# Refining a minibinder against a bacterial DUF3368 protein

The target is a bacterial DUF3368 domain-containing protein, possibly just one domain of it, and the binder is a 71-residue miniprotein.

Target sequence: MPKVVISDASCLIILSKIGELDLLHLLYSQVYITPEIKSEFGESLPNWIIVETVRDKEYQKSLETKLDIGEASAIALAIEKIDSLVILDDLKPTFRR

Starting design: DRELKRQILRTLSNLLRVAREAPAPDEVKRFVTRRLLGHVAPDEDIEAFGDDYVVFRVDGVRYRVFRRPPQ

This is the structural model for those sequences.
Amino acid sequence: MPKVVISDASCLIILSKIGELDLLHLLYSQVYITPEIKSEFGESLPNWIIVETVRDKEYQKSLETKLDIGEASAIALAIEKIDSLVILDDLKPTFRR
Amino acid sequence: DRELKRQILRTLSNLLRVAREAPAPDEVKRFVTRRLLGHVAPDEDIEAFGDDYVVFRVDGVRYRVFRRPPQ
Repeated sequence: MPKVVISDASCLIILSKIGELDLLHLLYSQVYITPEIKSEFGESLPNWIIVETVRDKEYQKSLETKLDIGEASAIALAIEKIDSLVILDDLKPTFRR
Repeated sequence: DRELKRQILRTLSNLLRVAREAPAPDEVKRFVTRRLLGHVAPDEDIEAFGDDYVVFRVDGVRYRVFRRPPQ
């Protein structure tokens, strides 16, 4: 089952605002965010959303030259996870190798 | 309100784009789509929906919300 990395805190914020955050869990068994995205969300998280820190900070910083911090962190994390997808606004989902 | 509804539709569009590439049962995708659309429009105004689109009516005008097609 693919792992999903959320790159857009707006997705989490809107779903939480309307009381439908659990719908994300129905679609995906493993949902990951970075601390950068967690900070943007700003609320408590359900236990099925996993917060993980990017290990390759150099790669993340290279992405920040073209992407905002949240998106860069999410893509950098997704590359480190086998068989992962990224939920991005206006971009194709990215995935593992 | 219109801004919230727009944000819900954008969120749905993004989720449907990823869900097409993720192995979720079609009935789960349909359920999620219907729940989110319920926050935007009453059931009678929702004309069609699928994995990556929804068609609904507001004030007699038909709208189609969809994700960007794959390359």

The starting design rests on the target through two helices. In helix 1, binder L4, I8, T11, L15 and V18 follow a largely hydrophobic surface that includes target L15, I18, L27, Y28 and I87. In helix 2, binder V28, F31, V32 and L36 cover target L23, L26 and L27. Salt bridges join binder R10 to target D89 and binder R35 to target E20.

All structures and binding effects described here are computed, and none has been measured. Each design adds one mutation to the current lead, the best binder so far.

## 1. R35→F

When R35→F is applied, predicted binding weakens sharply. In helix 2, the arginine pairs with target E20 and leans against target L23. Phenylalanine cannot form that salt bridge, which may explain the loss, but the mutant's pose is too uncertain to read its contacts.

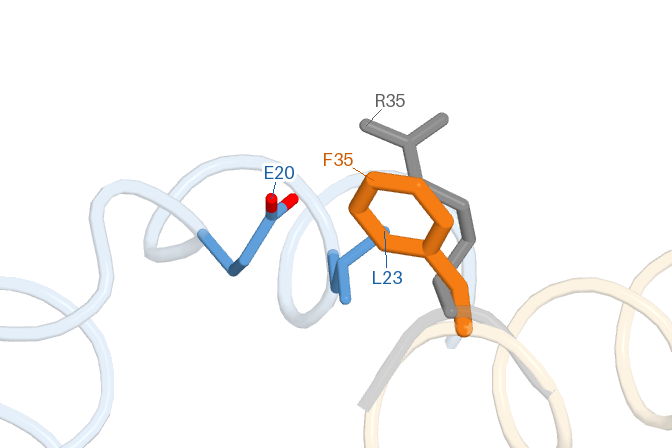
Binder R35→F beside target E20 and L23, with the old side chain in gray, the new one in orange and target residues in blue. These views use one predicted model apiece and draw its polar contacts as dashes; the text counts only contacts that most of the models share.

## 2. L15→I

Taken on its own, L15→I appears neutral for predicted binding. This helix 1 position trades target L27 for target C11 and L24, keeping its backbone hydrogen bond to target Y28. Binder P23 also reaches target M1. Either isomer seems to suit this nonpolar pocket, and the lead keeps leucine.

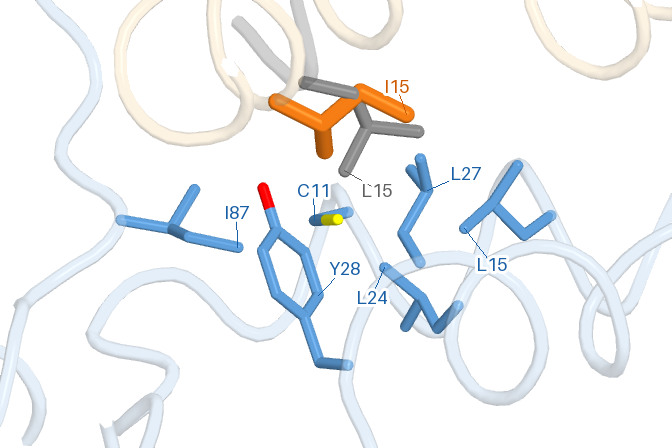
Binder L15→I among target C11, L15, L24, L27, Y28 and I87.

## 3. Q7→F

Relative to the current lead, Q7→F gives a predicted binder of about equal strength. The ring keeps this helix 1 position against target I14 and extends to target S10, while binder A19 loses its backbone hydrogen bond to target Y28. The added bulk brings no evident net benefit.

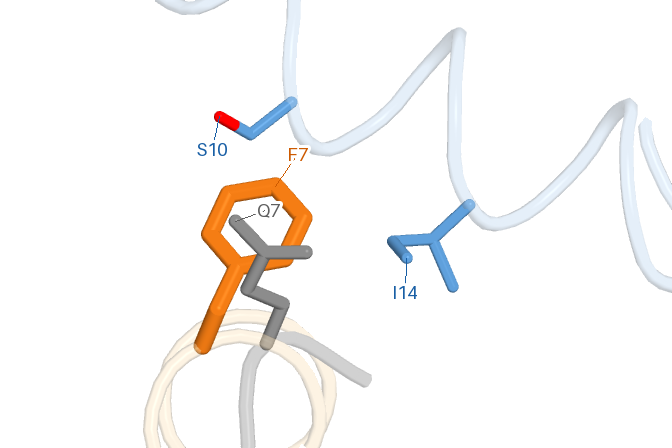
Binder Q7→F near target S10 and I14, with the old binder superimposed on the new pose.

## 4. R35→Y

With R35→Y, the modelled hold on the target weakens. Arginine's contacts with target E20 and L23 again give way to an unreliable pose. Tyrosine offers a hydroxyl but no positive charge, so both aromatic substitutions suggest that the pairing with target E20 matters. R35 stays.

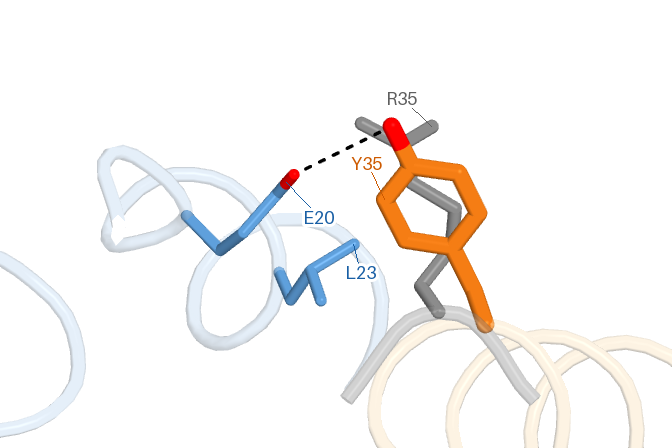
Binder R35→Y beside target E20 and L23.

## 5. N14→H

By itself, N14→H seems to make little difference to computed binding. The helix 1 asparagine only grazes target residues I87 to D90. Histidine nestles against target C11, L88, D89 and D90, hydrogen bonding to the backbone of the last three. However, binder R10 loses its salt bridge to target D89, so gains and losses may cancel.

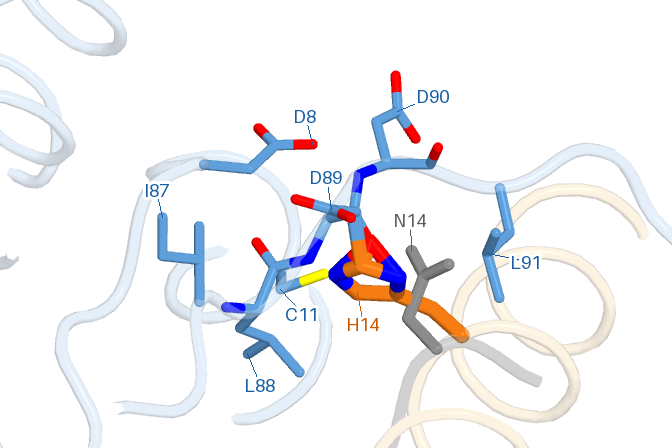
Binder N14→H near target C11 and residues I87 to L91.

## 6. R10→T

Compared with the current lead, R10→T is predicted to bind about as well. The short threonine in helix 1 gives up the salt bridge to target D89 and only brushes target D89, L91 and P93. Elsewhere, binder Y63 meets target F95. This ion pair looks dispensable, although the lead retains it.

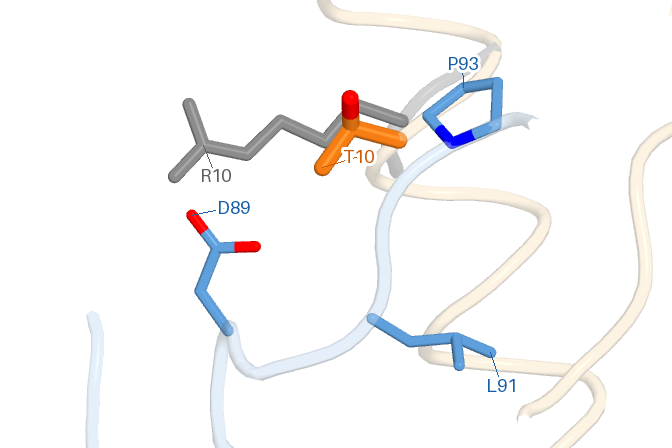
Binder R10→T near target D89, L91 and P93.

## 7. R67→L

When R67→L is applied, predicted binding strengthens greatly. Neither residue at this loop position makes lasting contact with the target. Elsewhere, binder L15 gains target Y28 and I87, and binder V28 gains target L27. Binder T11 loses target C11, and binder A19 loses its backbone hydrogen bond to target Y28.

The leucine may act indirectly, by changing how the binder folds or sits, but the contacts do not establish a cause. This design becomes the current lead.

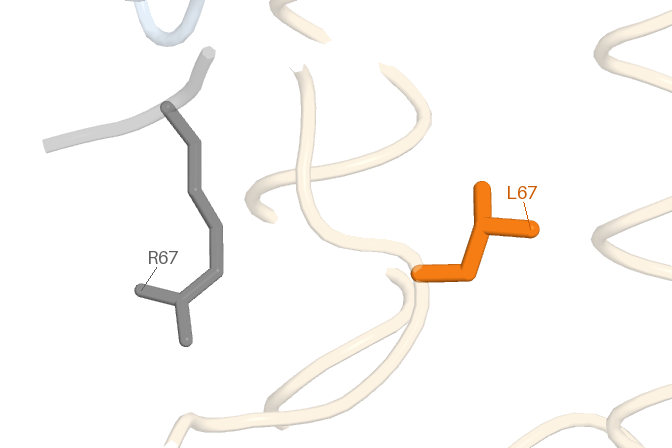
Binder R67→L, with the old binder superimposed on the new pose and no target residue close enough to show.

## 8. E21→K

On its own, E21→K appears to leave predicted affinity unchanged. Glutamate and lysine both lie against target L85 from helix 1. That contact probably uses the side chain's hydrocarbon stem, which would explain why reversing the charge matters so little.

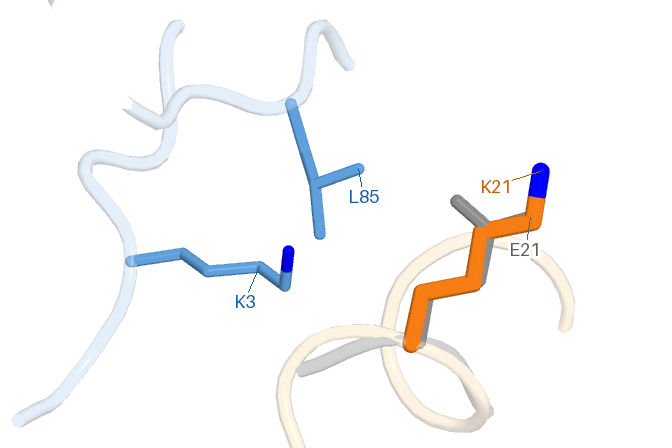
Binder E21→K near target K3 and L85.

## 9. Q7→E

Relative to the current lead, Q7→E makes an equivalent binder in the predictions. Glutamate preserves glutamine's contact with target I14, and binder A22 picks up target Y28. With amide, aromatic and acidic side chains all faring alike, position 7 seems permissive.

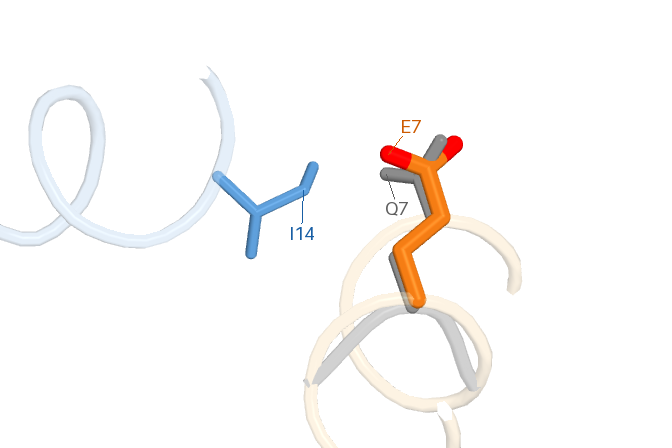
Binder Q7→E beside target I14.

## 10. K29→V

With K29→V, modelled binding should persist much as before. Lysine and valine alike only skim target L27 from helix 2, and binder L15 loses touch with target C11. A hydrophobic side chain probably has little to bury here.

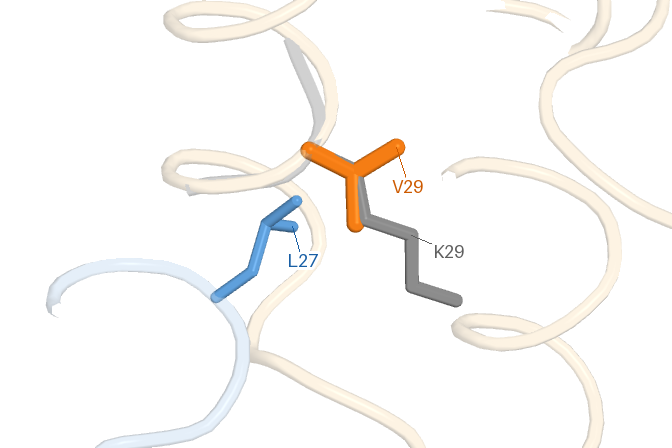
Binder K29→V near target L27.

## 11. A22→Q

Taken alone, A22→Q appears neutral for computed binding. The helix 1 alanine has only glancing contact with target V5 and L85. Glutamine reaches target P2 and K3 and hydrogen bonds to the backbone of the latter. Such a bond near the chain's end may gain little over bonding to water.

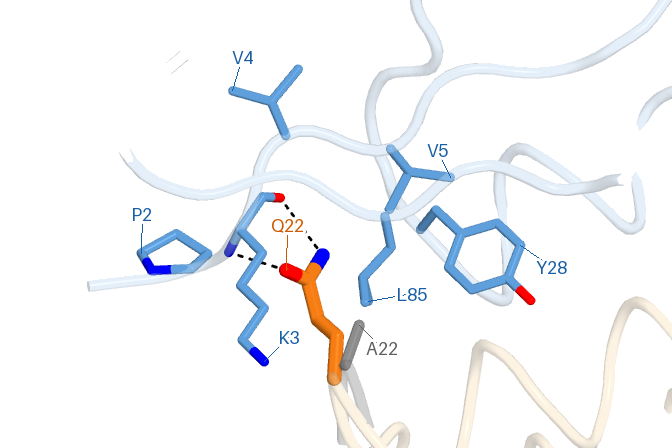
Binder A22→Q near target P2 to V5, Y28 and L85.

## 12. L9→F

Against the current lead, L9→F makes a much poorer predicted binder. The helix 1 leucine rests against target F95, whereas phenylalanine finds no stable partner on the target. Binder N14 also loses a hydrogen bond to target D89, and binder L15 loses target Y28.

New contacts, from binder R10 to target L91 and from binder A19 to target Y28, do not compensate. The ring may fit poorly where the more flexible leucine sits well, so L9 stays.

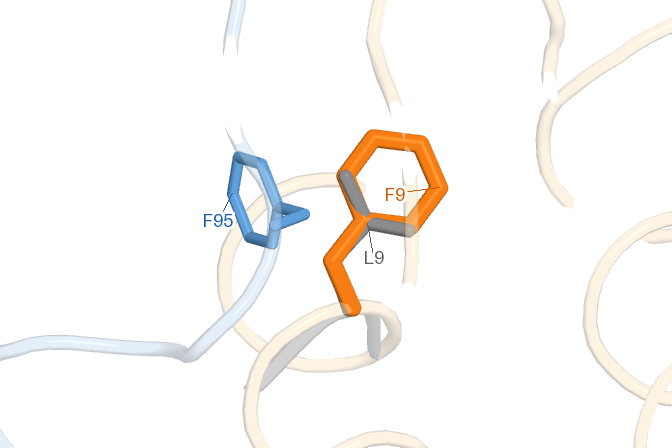
Binder L9→F near target F95.

## 13. A24→V

When A24→V is applied, the predicted hold on the target strengthens. In the loop between the helices, alanine touches target L27, while valine spans both target L27 and Y28. Binder A19 regains its backbone hydrogen bond to target Y28 and settles against that residue, although binder L15 loses side-chain contact with it.

Valine's extra methyl groups probably cover this hydrophobic patch more fully. The design becomes the current lead, carrying R67→L and A24→V.

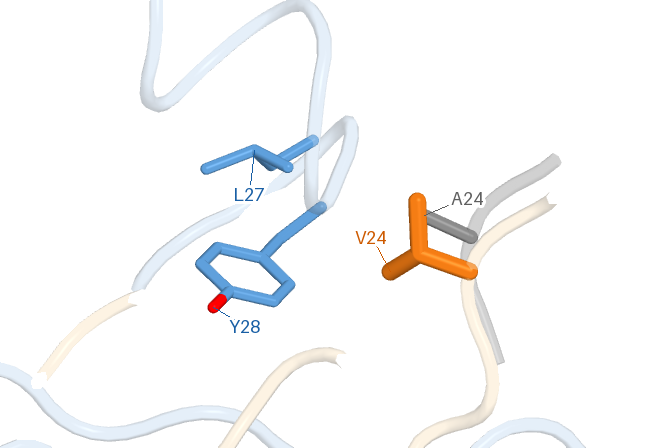
Binder A24→V beside target L27 and Y28.

## 14. A22→M

By itself, A22→M seems to leave predicted binding level. Where alanine just grazes target K3 and L85, methionine lies against target V5, Y28 and L85. Binder L15 regains target Y28, but binder A19 and V24 lose their contacts with it. The mutation may simply redistribute contact around that tyrosine.

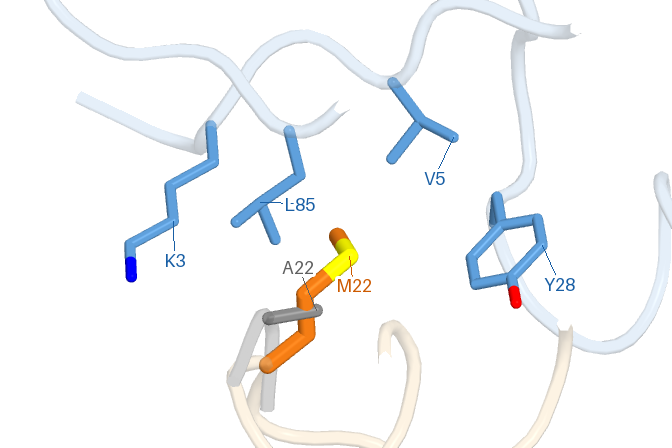
Binder A22→M among target K3, V5, Y28 and L85.

## 15. E47→L

Relative to the current lead, E47→L gives a far weaker predicted binder. Neither side chain in strand 1 holds onto the target, yet the interface shifts. Binder L15 loses target C11 and I87, and binder R10 no longer rests against target D89. Binder T11, L12 and N14 gain contacts with target C11, F95 and D90, respectively.

These exchanges do not readily explain so large a drop. The glutamate may support the binder's own structure, and it stays.

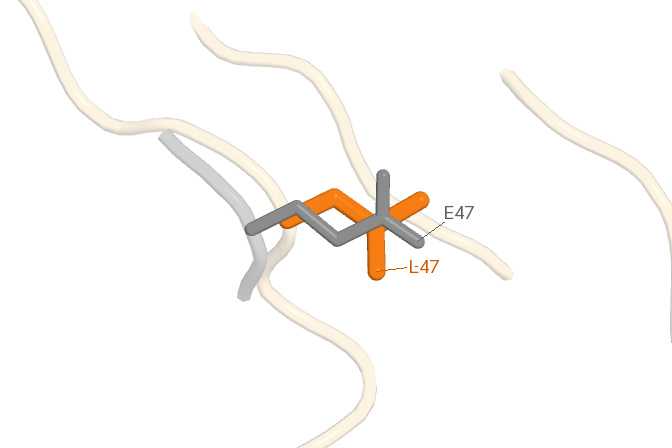
Binder E47→L, with no target residue close enough to show.

## 16. D45→E

With D45→E, computed binding weakens. Neither acid at this loop position engages the target consistently, so the contacts offer no explanation. As the charge is unchanged, the shorter aspartate may simply suit the loop's shape better.

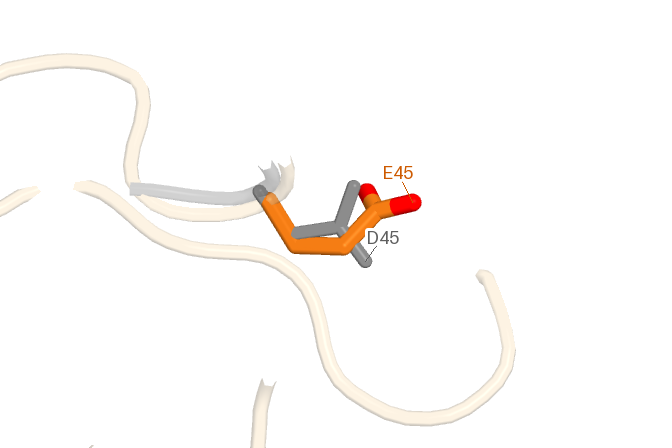
Binder D45→E, with no target residue close enough to show.

## 17. V28→I

Taken on its own, V28→I appears neutral for predicted binding. Both branched side chains in helix 2 sit against target L26 and L27. The extra carbon is accommodated but finds no new partner, and the lead keeps valine.

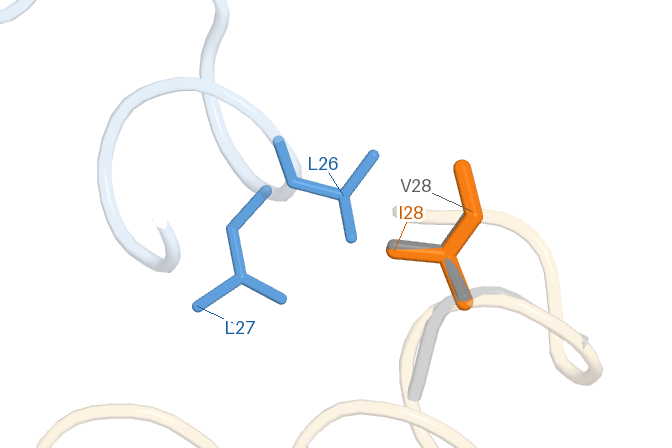
Binder V28→I beside target L26 and L27.

## 18. L12→W

Compared with the current lead, L12→W makes a poorer predicted binder. Neither residue maintains contact with the target from this helix 1 position. Farther along, binder V18, A19 and E21 lose contact with target V5, Y28 and L85, respectively, while binder T11 gains target C11 and binder N14 gains target D89 and D90. The bulky tryptophan may disturb how the helix sits.

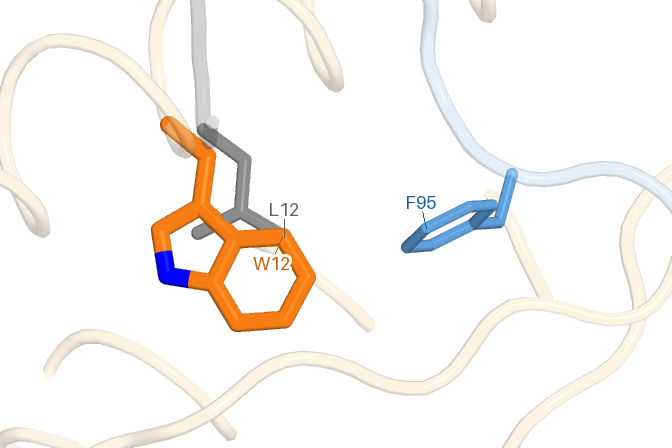
Binder L12→W near target F95.

## The resulting lead

The best design is design 13, which carries R67→L and A24→V. It is predicted to bind far better than the starting design, and its interface is modelled with confidence.

Final sequence: DRELKRQILRTLSNLLRVAREAPVPDEVKRFVTRRLLGHVAPDEDIEAFGDDYVVFRVDGVRYRVFLRPPQ

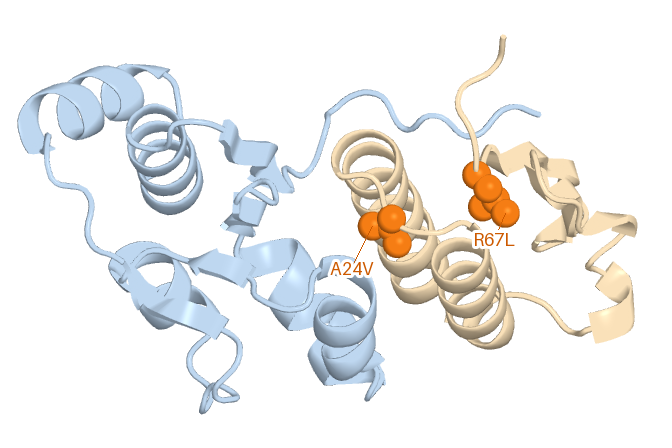
The final complex, with the target in pale blue, the binder in pale orange and the mutated side chains as orange spheres.

## What this target wants from a binder

The predictions favor broad nonpolar coverage by both helices. Binder L4, I8 and T11 cover target L15 and I18, and binder L15 and V18 meet target Y28 and I87. Binder V28, F31, V32 and L36 cover target L23, L26 and L27. Isoleucine serves equally well at binder positions 15 and 28, while the others are supported only by their contacts. In the connecting loop, valine is preferred to alanine at position 24, beside target L27 and Y28.

Target F95 is cradled by binder L9, S13, F56, Y63 and V65, with leucine favored over phenylalanine at position 9. Target E20 appears to want a positive partner, supplied by binder R35 alongside a hydrogen bond from binder H39. The salt bridge from binder R10 seems optional, and binder positions 7, 14, 21, 22 and 29 accept the substitutions tried without predicted gain.

Away from the interface, the predictions favor leucine at binder position 67, glutamate at 47 and aspartate at 45. They argue against aromatic rings at binder positions 9 and 35, tryptophan at 12, and assuming that a residue is free to change because it does not touch the target.